# Reading an antibody interface on HPr

A methionine, paired with an isoleucine on a short helical stretch, gave this site an oily patch amid lysines and acidic side chains. The target was the phosphocarrier protein HPr from Eubacterium, and the binder was an antibody Fv.

Target sequence: MKSFKHNIKDELGLHARPASVLATEAKKYSSKITVTANDKTVDGASMIGLMTMALKHGQEITINIEGDDEDNAYAGLQALCQESV

Starting Fv: VH: EVQLQESGPSLVKPSQTLSLTCSVTGDSITRYYWSWIRKFPGNKLEYMGYIFSNESTTYHPSLKSRISITRDTSKNQYYLQLNSVTTEDTATYYCARYSYYYWGQGTSVTVSS VL: DIVLTQSPATLSVTPGDSVSLSCRASQSILDDLHWYQQKSHESPRLLIKYASKLLSGIPSRFSGSGSGTDFTLSINSVETEDFGMYFCQQEALEPYTFGGGTKLEIK

Folding the sequences together gives this model.
């Protein structure tokens, strides 16, 4: 299992655009990817699930990654979050 | 290669607890998500729940009061317990590694007097 | 819960025919729809993830399309090994749910 923390940089929080970007990246991998915040965990590959979290600018999220390609997913998701989330 | 095998009773009486074991070879159950899925007569599939590598669990809301999924890492096994069964729990039970590339063969369970 | 309605319930065809199987969701699930095959006395087998992503090792005669609420699994030139049950599954929102299945059988 690989895991990292990220603080949401988007001034509007995890709205449709960054949620779509994150979910699209997560779908590239065979690993299971989840996002945890405020004691809630949702599938990172589900844009609908991500938006239900209603996360705001500056909130910390934990990205959990587990699967056969978890090293690639970790690198890709970490870079994506720094650029676009 | 990863292999999963269900074991447990094929007949359980109403009101009893159904207990099933999934034995895993070819990988460690301390990794991935490990699921229970059942298939009712008439070919309806139901996702029952899963256990994550940190032992956190997620259950189908209709089962939440009577389901438990646990594991024993020393045996590389994970378990389903379903309390207070009724004839409506008659099904074939599958264990599966989440992402669903690997499934057990399934075990048929009948709940009957 | 998100309800998936598969149609037809049974589809009778001759090997070599091309077929389409429908799955409709009770609300938009974007592309979070997966397709499984289950032959008699076997476990389910994942064919397609995310509406259209064909898994490695699955024959190219299988394809998937759709988004939102309407999804299609297509089999070009059905082979005798393709007969069995086909299920769609959504993973957009918990609880994850399956469709009722379509039985593909020999005419």
């Amino acid at each position: 299992m690989k895991s990292f923390k990220h603080n949401i940089k988007d001034e509007l929080g995890l709205h449709a655009r960054p949620a779509s970007v994150l979910a699209t990246e997560a779908k590239k991998y065979s690993s299971k990817i989840t996002v945890t915040a405020n004691d809630k965990t949702v599938d990172g590959a589900s844009m609908i699930g991500l938006m239900t979290m209603a996360l705001k600018h500056g909130q910390e999220i934990t990205i959990n990654i587990e699967g056969d390609d978890e090293d690639n997913a970790y690198a890709g998701l970490q870079a994506l979050c720094q650029e676009s989330v | 290669e990863v292999q999963l095998q269900e074991s447990g009773p094929s007949l359980v009486k109403p009101s009893q607890t159904l207990s099933l074991t999934c034995s895993v070879t070819g990988d460690s159950i301390t990794r991935y998500y490990w699921s229970w899925i059942r298939k009712f007569p008439g070919n309806k599939l139901e996702y029952m729940g899963y256990i994550f590598s940190n032992e956190s669990t997620t259950y189908h809301p209709s089962l939440k009061s009577r389901i438990s999924i646990t594991r024993d890492t020393s045996k590389n096994q994970y378990y389903l317990q379903l309390n207070s069964v009724t004839t409506e729990d008659t099904a074939t039970y599958y264990c599966a590694r989440y992402s669903y590339y690997y499934w057990g063969q399934g075990t048929s369970v009948t709940v009957s007097s | 819960d998100i309800v998936l309605t598969q149609s037809p319930a049974t589809l009778s065809v001759t090997p070599g025919d091309s077929v389409s199987l429908s799955c409709r969701a009770s609300q938009s699930i974007l592309d979070d729809l997966h397709w499984y095959q289950q032959k008699s006395h076997e476990s389910p087998r994942l064919l397609i993830k995310y509406a259209s992503k064909l898994l490695s090792g699955i024959p190219s005669r299988f394809s998937g399309s759709g988004s939102g609420t309407d999804f299609t699994l297509s089999i070009n030139s059905v082979e005798t090994e393709d007969f069995g049950m086909y299920f769609c599954q959504q993973e957009a929102l918990e609880p994850y749910t399956f469709g009722g299945g379509t039985k593909l059988e020999i005419k």

All structures and binding outcomes here were computed, and none was measured. Numbering runs sequentially along each chain, rather than by an antibody convention. Heavy and light residues belong to the binder, and each mutant was compared with the template, the best design up to that point.

## 1. Light Y50A

The light Y50A mutant was expected to bind HPr more weakly than the template. In CDR-L2, the tyrosine had lain against target K27, whose long side chain suits an aromatic ring. Alanine probably offered too little surface, and the mutant could not be placed reliably.

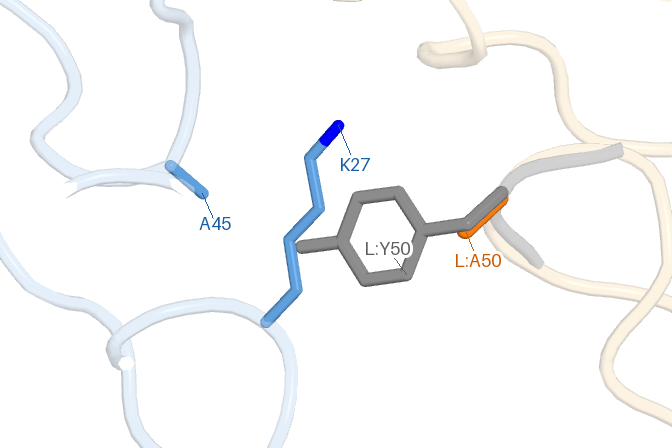
Light Y50A overlaid on the template pose near K27 and A45, with the old side chain gray, the new orange and target residues blue. These views use one predicted model apiece and draw its polar contacts as dashes; a bond that most other predictions lack is treated as absent in the text.

## 2. Light D32W

Under light D32W, predicted affinity fell. This CDR-L1 aspartate had formed a salt bridge with target K27. Tryptophan removed the charge and may have crowded the site, although no dependable structure emerged to confirm that.

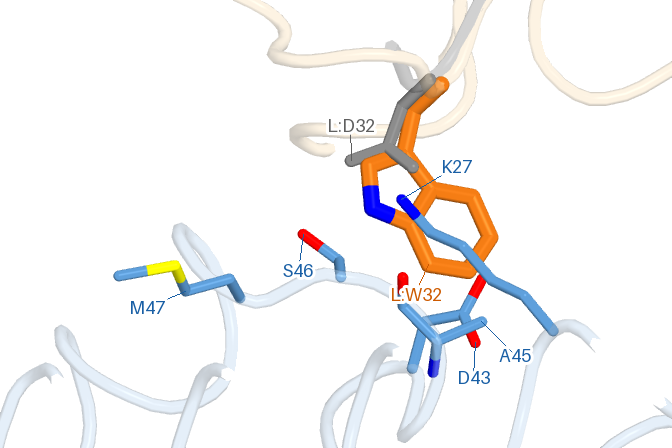
Light D32W overlaid on the template pose near target K27, A45 and S46.

## 3. Heavy Y33D and S53Y

With heavy Y33D and S53Y, the modelled complex was looser. Y33 in CDR-H1 had rested on target K32 and T34, while S53 in CDR-H2 hydrogen-bonded to target E66. The binding mode became uncertain, and either the lost ring or the added bulk could have been responsible.

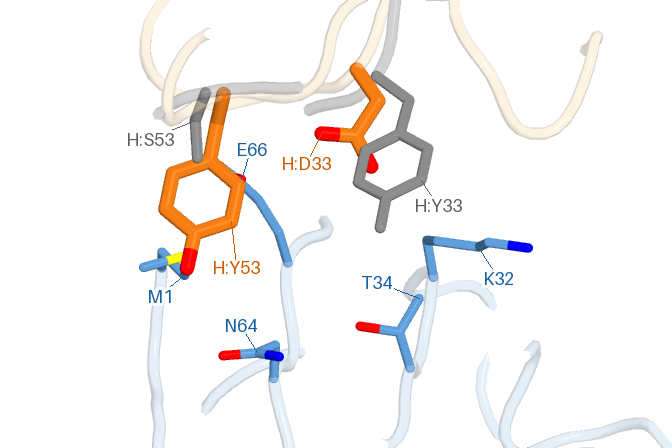
Heavy Y33D and S53Y overlaid on the template pose near target K32, T34 and E66.

## 4. Heavy Y32T

Introducing heavy Y32T decreased predicted affinity. This CDR-H1 tyrosine had covered target G67, hydrogen-bonded to D68 and made a backbone hydrogen bond with E66. Threonine also carries a hydroxyl but was probably too short to span that loop, and its contacts remained unresolved.

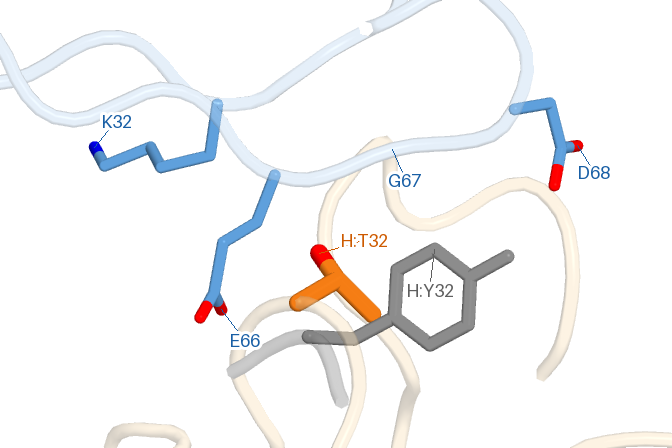
Heavy Y32T beside target E66, G67 and D68.

## 5. Light D32N

The light D32N mutant was expected to bind more tightly, and it became the template. Asparagine gave up the salt bridge with target K27, instead hydrogen-bonding to the backbone of A45 and nestling against S46. An amide can donate a hydrogen bond where a carboxylate cannot, which may explain the preference.

Elsewhere, heavy R31 gained a salt bridge with target E66, and heavy Y33 gained a hydrogen bond to T34 and packing against E66.

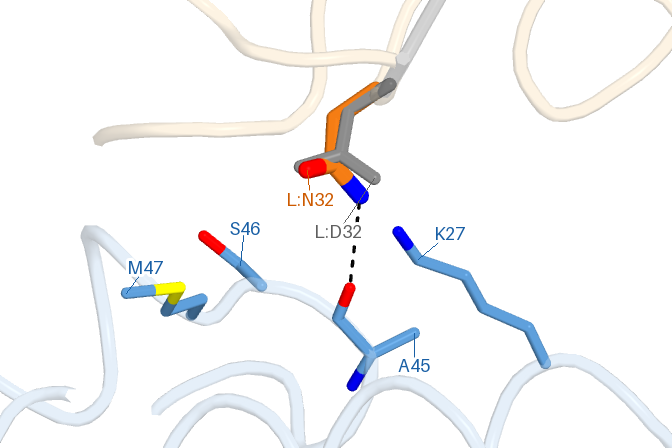
Light D32N beside target K27, A45 and S46.

## 6. Heavy N54S and light L30F

Under heavy N54S and light L30F, computed affinity rose, and both were carried forward. Heavy position 54 in CDR-H2 made no lasting contact with either side chain. In CDR-L1, phenylalanine covered target M47 and I48, as leucine had.

The broader ring plausibly suited that oily patch, but neither mutation was tested alone. The gain came even though heavy Y33 lost its hold on target T34 and heavy S53 lost its bond to E66.

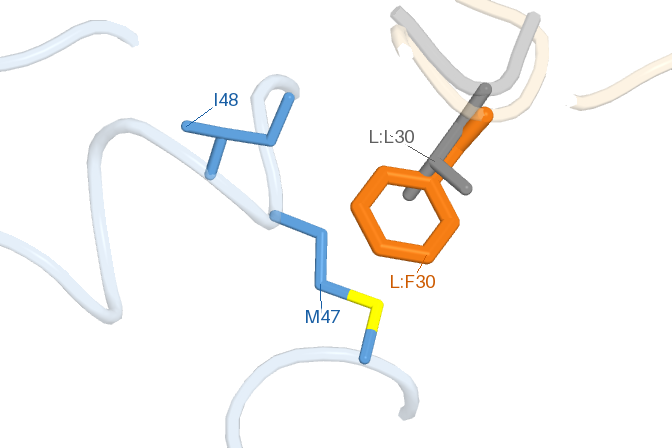
Light L30F beside target M47 and I48.

## 7. Heavy Y98R and S99K

The complex bearing heavy Y98R and S99K was predicted to be far looser. In CDR-H3, Y98 had leaned on target K32, while S99 only grazed target S30. Two new positive charges near a lysine may have been repelled, though the mutant gave no trustworthy pose.

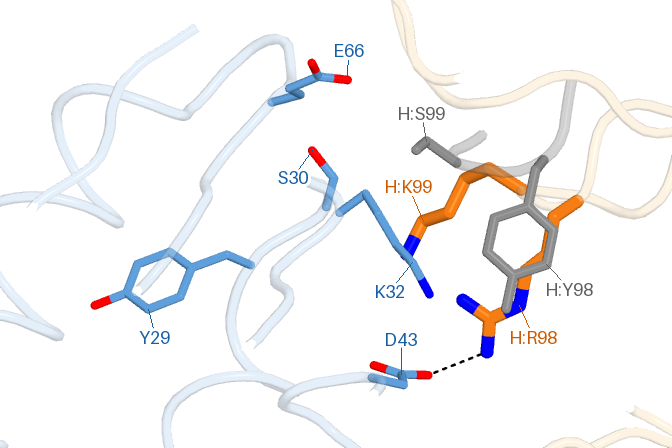
Heavy Y98R and S99K beside target S30, K32 and D43.

## 8. Heavy S99K and light F30I

Introducing heavy S99K with light F30I sharply decreased predicted affinity. A long cation replaced the serine near target S30, and a branched side chain replaced the ring on target M47 and I48. No clear arrangement emerged. S99K had now featured in two large losses, which made it suspect without isolating it.

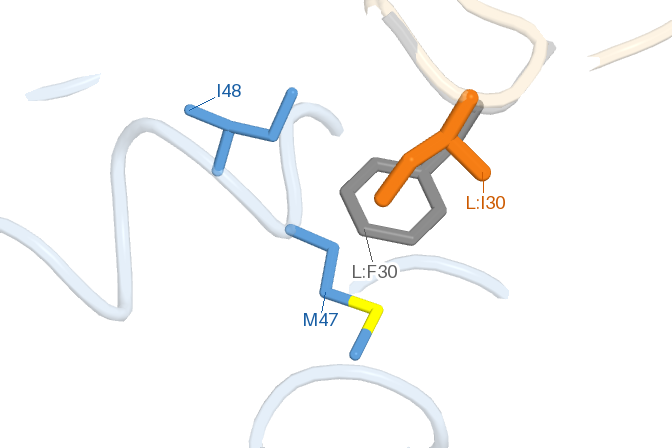
Light F30I beside target M47 and I48.

## 9. Light N32L

The light N32L mutant was expected to bind far more weakly. Leucine is close to asparagine in size, but its side chain cannot hydrogen-bond to the backbone of target A45, and the mutant found no settled position. Together with the tryptophan and aspartate results, this suggested a need for a small polar group, preferably a donor.

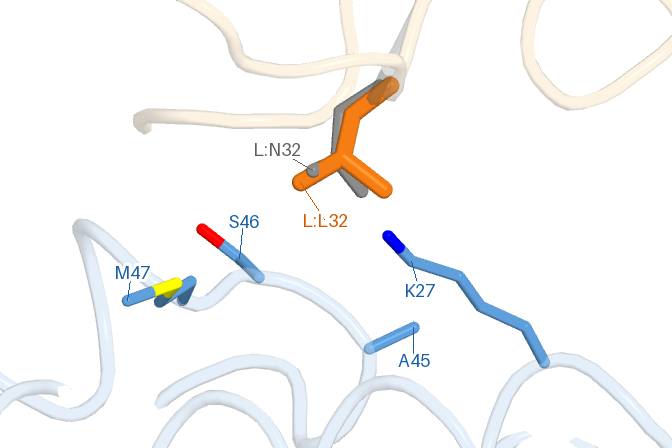
Light N32L overlaid on the template pose near target K27, A45 and S46.

## 10. Heavy Y32G

Under heavy Y32G, predicted affinity dropped steeply. The tyrosine had lain across target G67 and D68, hydrogen-bonding to the latter. Glycine removed the side chain and left the docking uncertain. As with threonine, the likely problem was losing a ring that could reach along this loop.

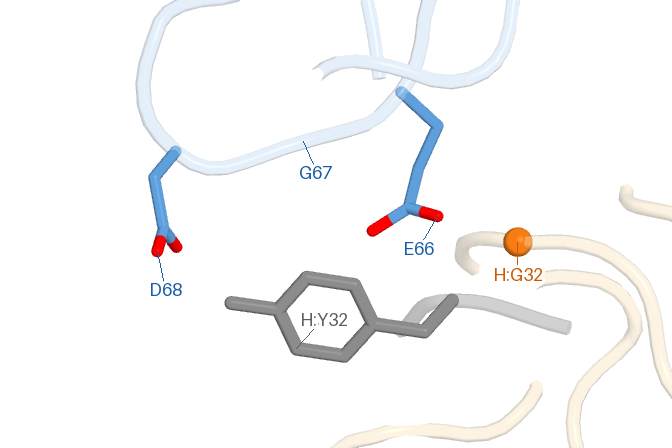
Heavy Y32G beside target E66, G67 and D68.

## 11. Light Y50F

With light Y50F, the modelled complex was far looser. The tyrosine had packed against target K27 and A45, and phenylalanine kept the ring yet yielded no reliable structure. The hydroxyl apparently mattered, but no hydrogen bond had been seen from it, so the contacts did not explain the loss.

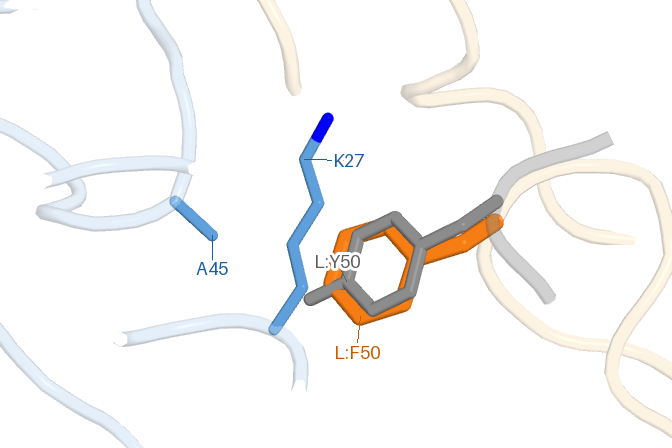
Light Y50F beside target K27 and A45.

## 12. Heavy R31N and light L93Y

Introducing heavy R31N and light L93Y greatly decreased computed affinity. R31 in CDR-H1 had formed a salt bridge with target E66, and L93 in CDR-L3 had packed against target I48. Losing the charge or enlarging the leucine could each have hurt, and the unresolved complex could not distinguish them.

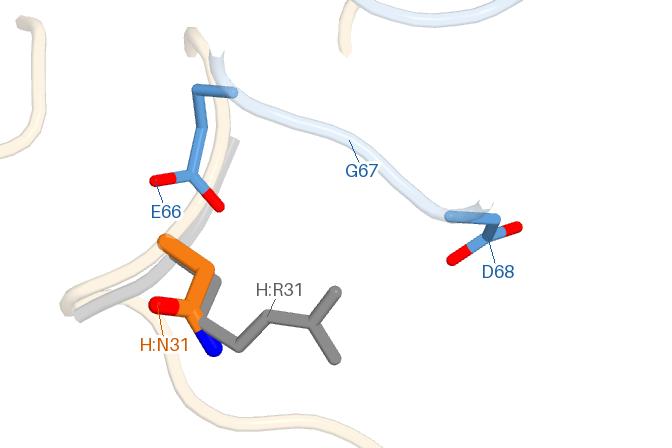
Heavy R31N overlaid on the template pose near target E66, G67 and D68.

## 13. Heavy R31Y and light F30M

The mutant with heavy R31Y and light F30M was expected to bind much more weakly. Tyrosine merely brushed target M1 and E66, giving up the salt bridge, while methionine still covered target M47 and I48.

Heavy Y33 regained its packing and hydrogen bond with target T34, and heavy F52 reached target N64. These additions evidently did not compensate, a reminder that new contacts need not mean a better design.

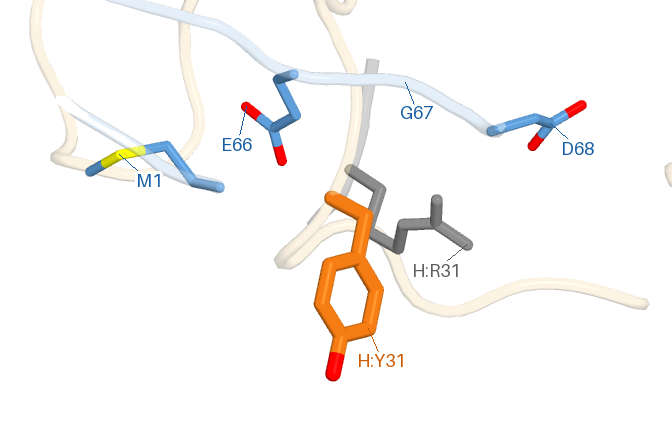
Heavy R31Y beside target M1 and E66.

## 14. Light D31Q and A92I

Under light D31Q and A92I, predicted affinity fell a long way. D31 in CDR-L1 had paired with target K27, and A92 in CDR-L3 had made a backbone hydrogen bond with target S46. Glutamine removed the charge, and isoleucine may have obstructed that close approach. No convincing pose emerged, and neither effect was isolated.

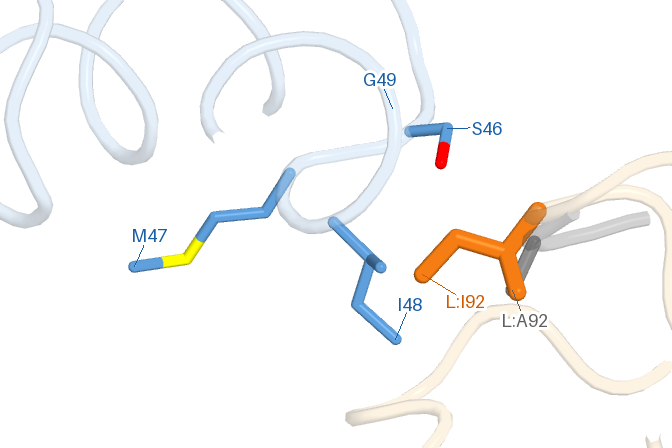
Light A92I overlaid on the template pose near target S46, M47 and I48.

## 15. Heavy F52S and S99P

The complex bearing heavy F52S and S99P was predicted to be tighter, and this mutant became the template. F52 in CDR-H2 had packed against target M1 and E66, whereas serine made no steady contact. P99 skimmed target S30, as serine had.

Heavy S53 recovered its hydrogen bond to target E66, while heavy R31 lost its salt bridge there. Removing the ring may have let S53 settle, or proline may have stiffened CDR-H3, but the credit could not be divided.

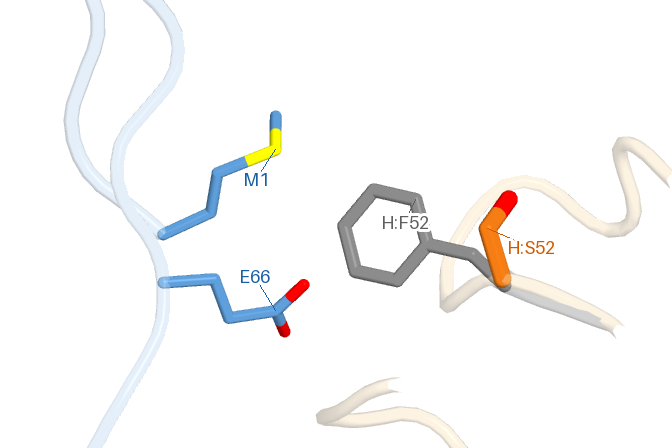
Heavy F52S beside target M1 and E66.

## 16. Heavy R31Y

Introducing heavy R31Y alone greatly decreased predicted affinity and left the binding mode undefined. The arginine now only grazed target E66, G67 and E70, so direct contacts hardly accounted for the loss. A positive charge near this acidic patch may have helped even without a stable bridge, consistent with both earlier mutants that replaced it.

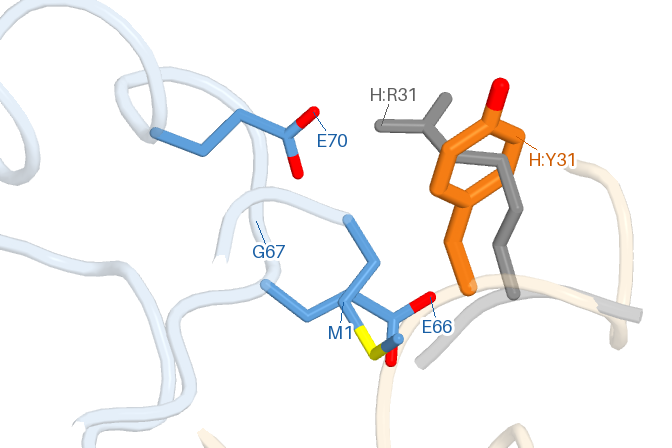
Heavy R31Y overlaid on the template pose near target E66, G67 and E70.

## 17. Light Y96E

The light Y96E mutant was expected to bind far more weakly. This CDR-L3 tyrosine had made only glancing contact with target K32 and D43. Glutamate may have added repulsion where light E91 already sat near target D43, but no credible pose supported that inference.

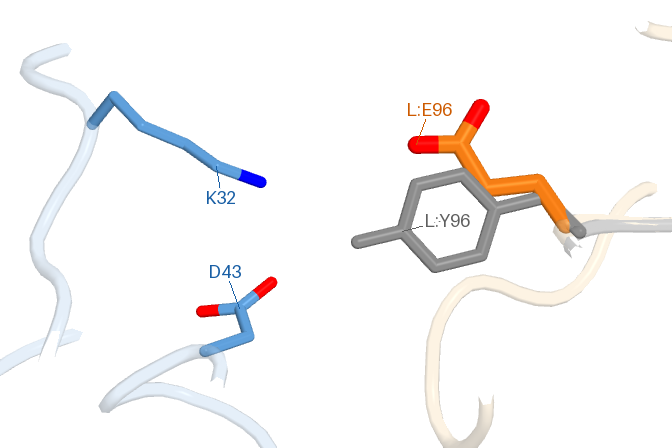
Light Y96E overlaid on the template pose near target K32 and D43.

## What HPr wants from a binder

The best design was mutant 15, carrying heavy F52S, N54S and S99P with light L30F and D32N. It was predicted to bind far better than the starting Fv, with moderate confidence in its interface.

Final Fv: VH: EVQLQESGPSLVKPSQTLSLTCSVTGDSITRYYWSWIRKFPGNKLEYMGYISSSESTTYHPSLKSRISITRDTSKNQYYLQLNSVTTEDTATYYCARYPYYYWGQGTSVTVSS VL: DIVLTQSPATLSVTPGDSVSLSCRASQSIFDNLHWYQQKSHESPRLLIKYASKLLSGIPSRFSGSGSGTDFTLSINSVETEDFGMYFCQQEALEPYTFGGGTKLEIK

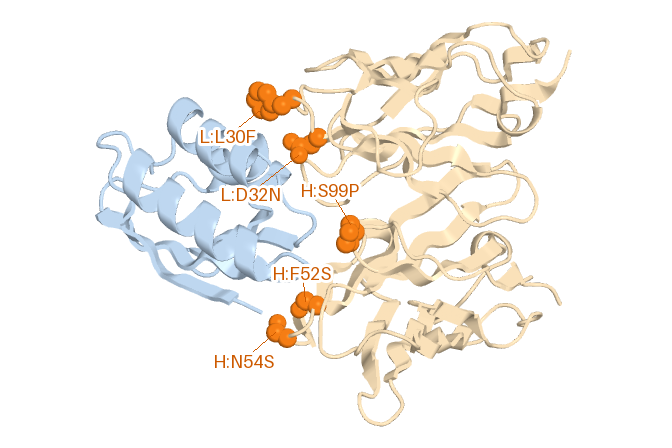
The final complex, with HPr pale blue, the Fv pale orange and side chains that differ from the start as orange spheres.

The predictions most clearly favored tyrosine at heavy 32 along target E66 to D68, tyrosine at light 50 against target K27 and A45, and asparagine at light 32 for the A45 backbone. Heavy R31 near the acidic patch and light Y96 were also worth keeping, despite their faint contacts.

Evidence for the other positions came from paired mutations and was less certain. The favored design placed hydrophobic light F30 and L93 on the target's M47 and I48 patch, acidic light D31 at K27, and small light A92 beside S46. On the heavy side, aromatic Y33 and Y98 packed against target K32, and a compact serine at 53 hydrogen-bonded to E66.

The predictions disfavored shrinking the tyrosines at heavy 32 and light 50, even by just a hydroxyl at the latter, and putting hydrophobic side chains at light 32. More tentatively, they argued against added positive charge in CDR-H3 near target K32, or further negative charge near target D43.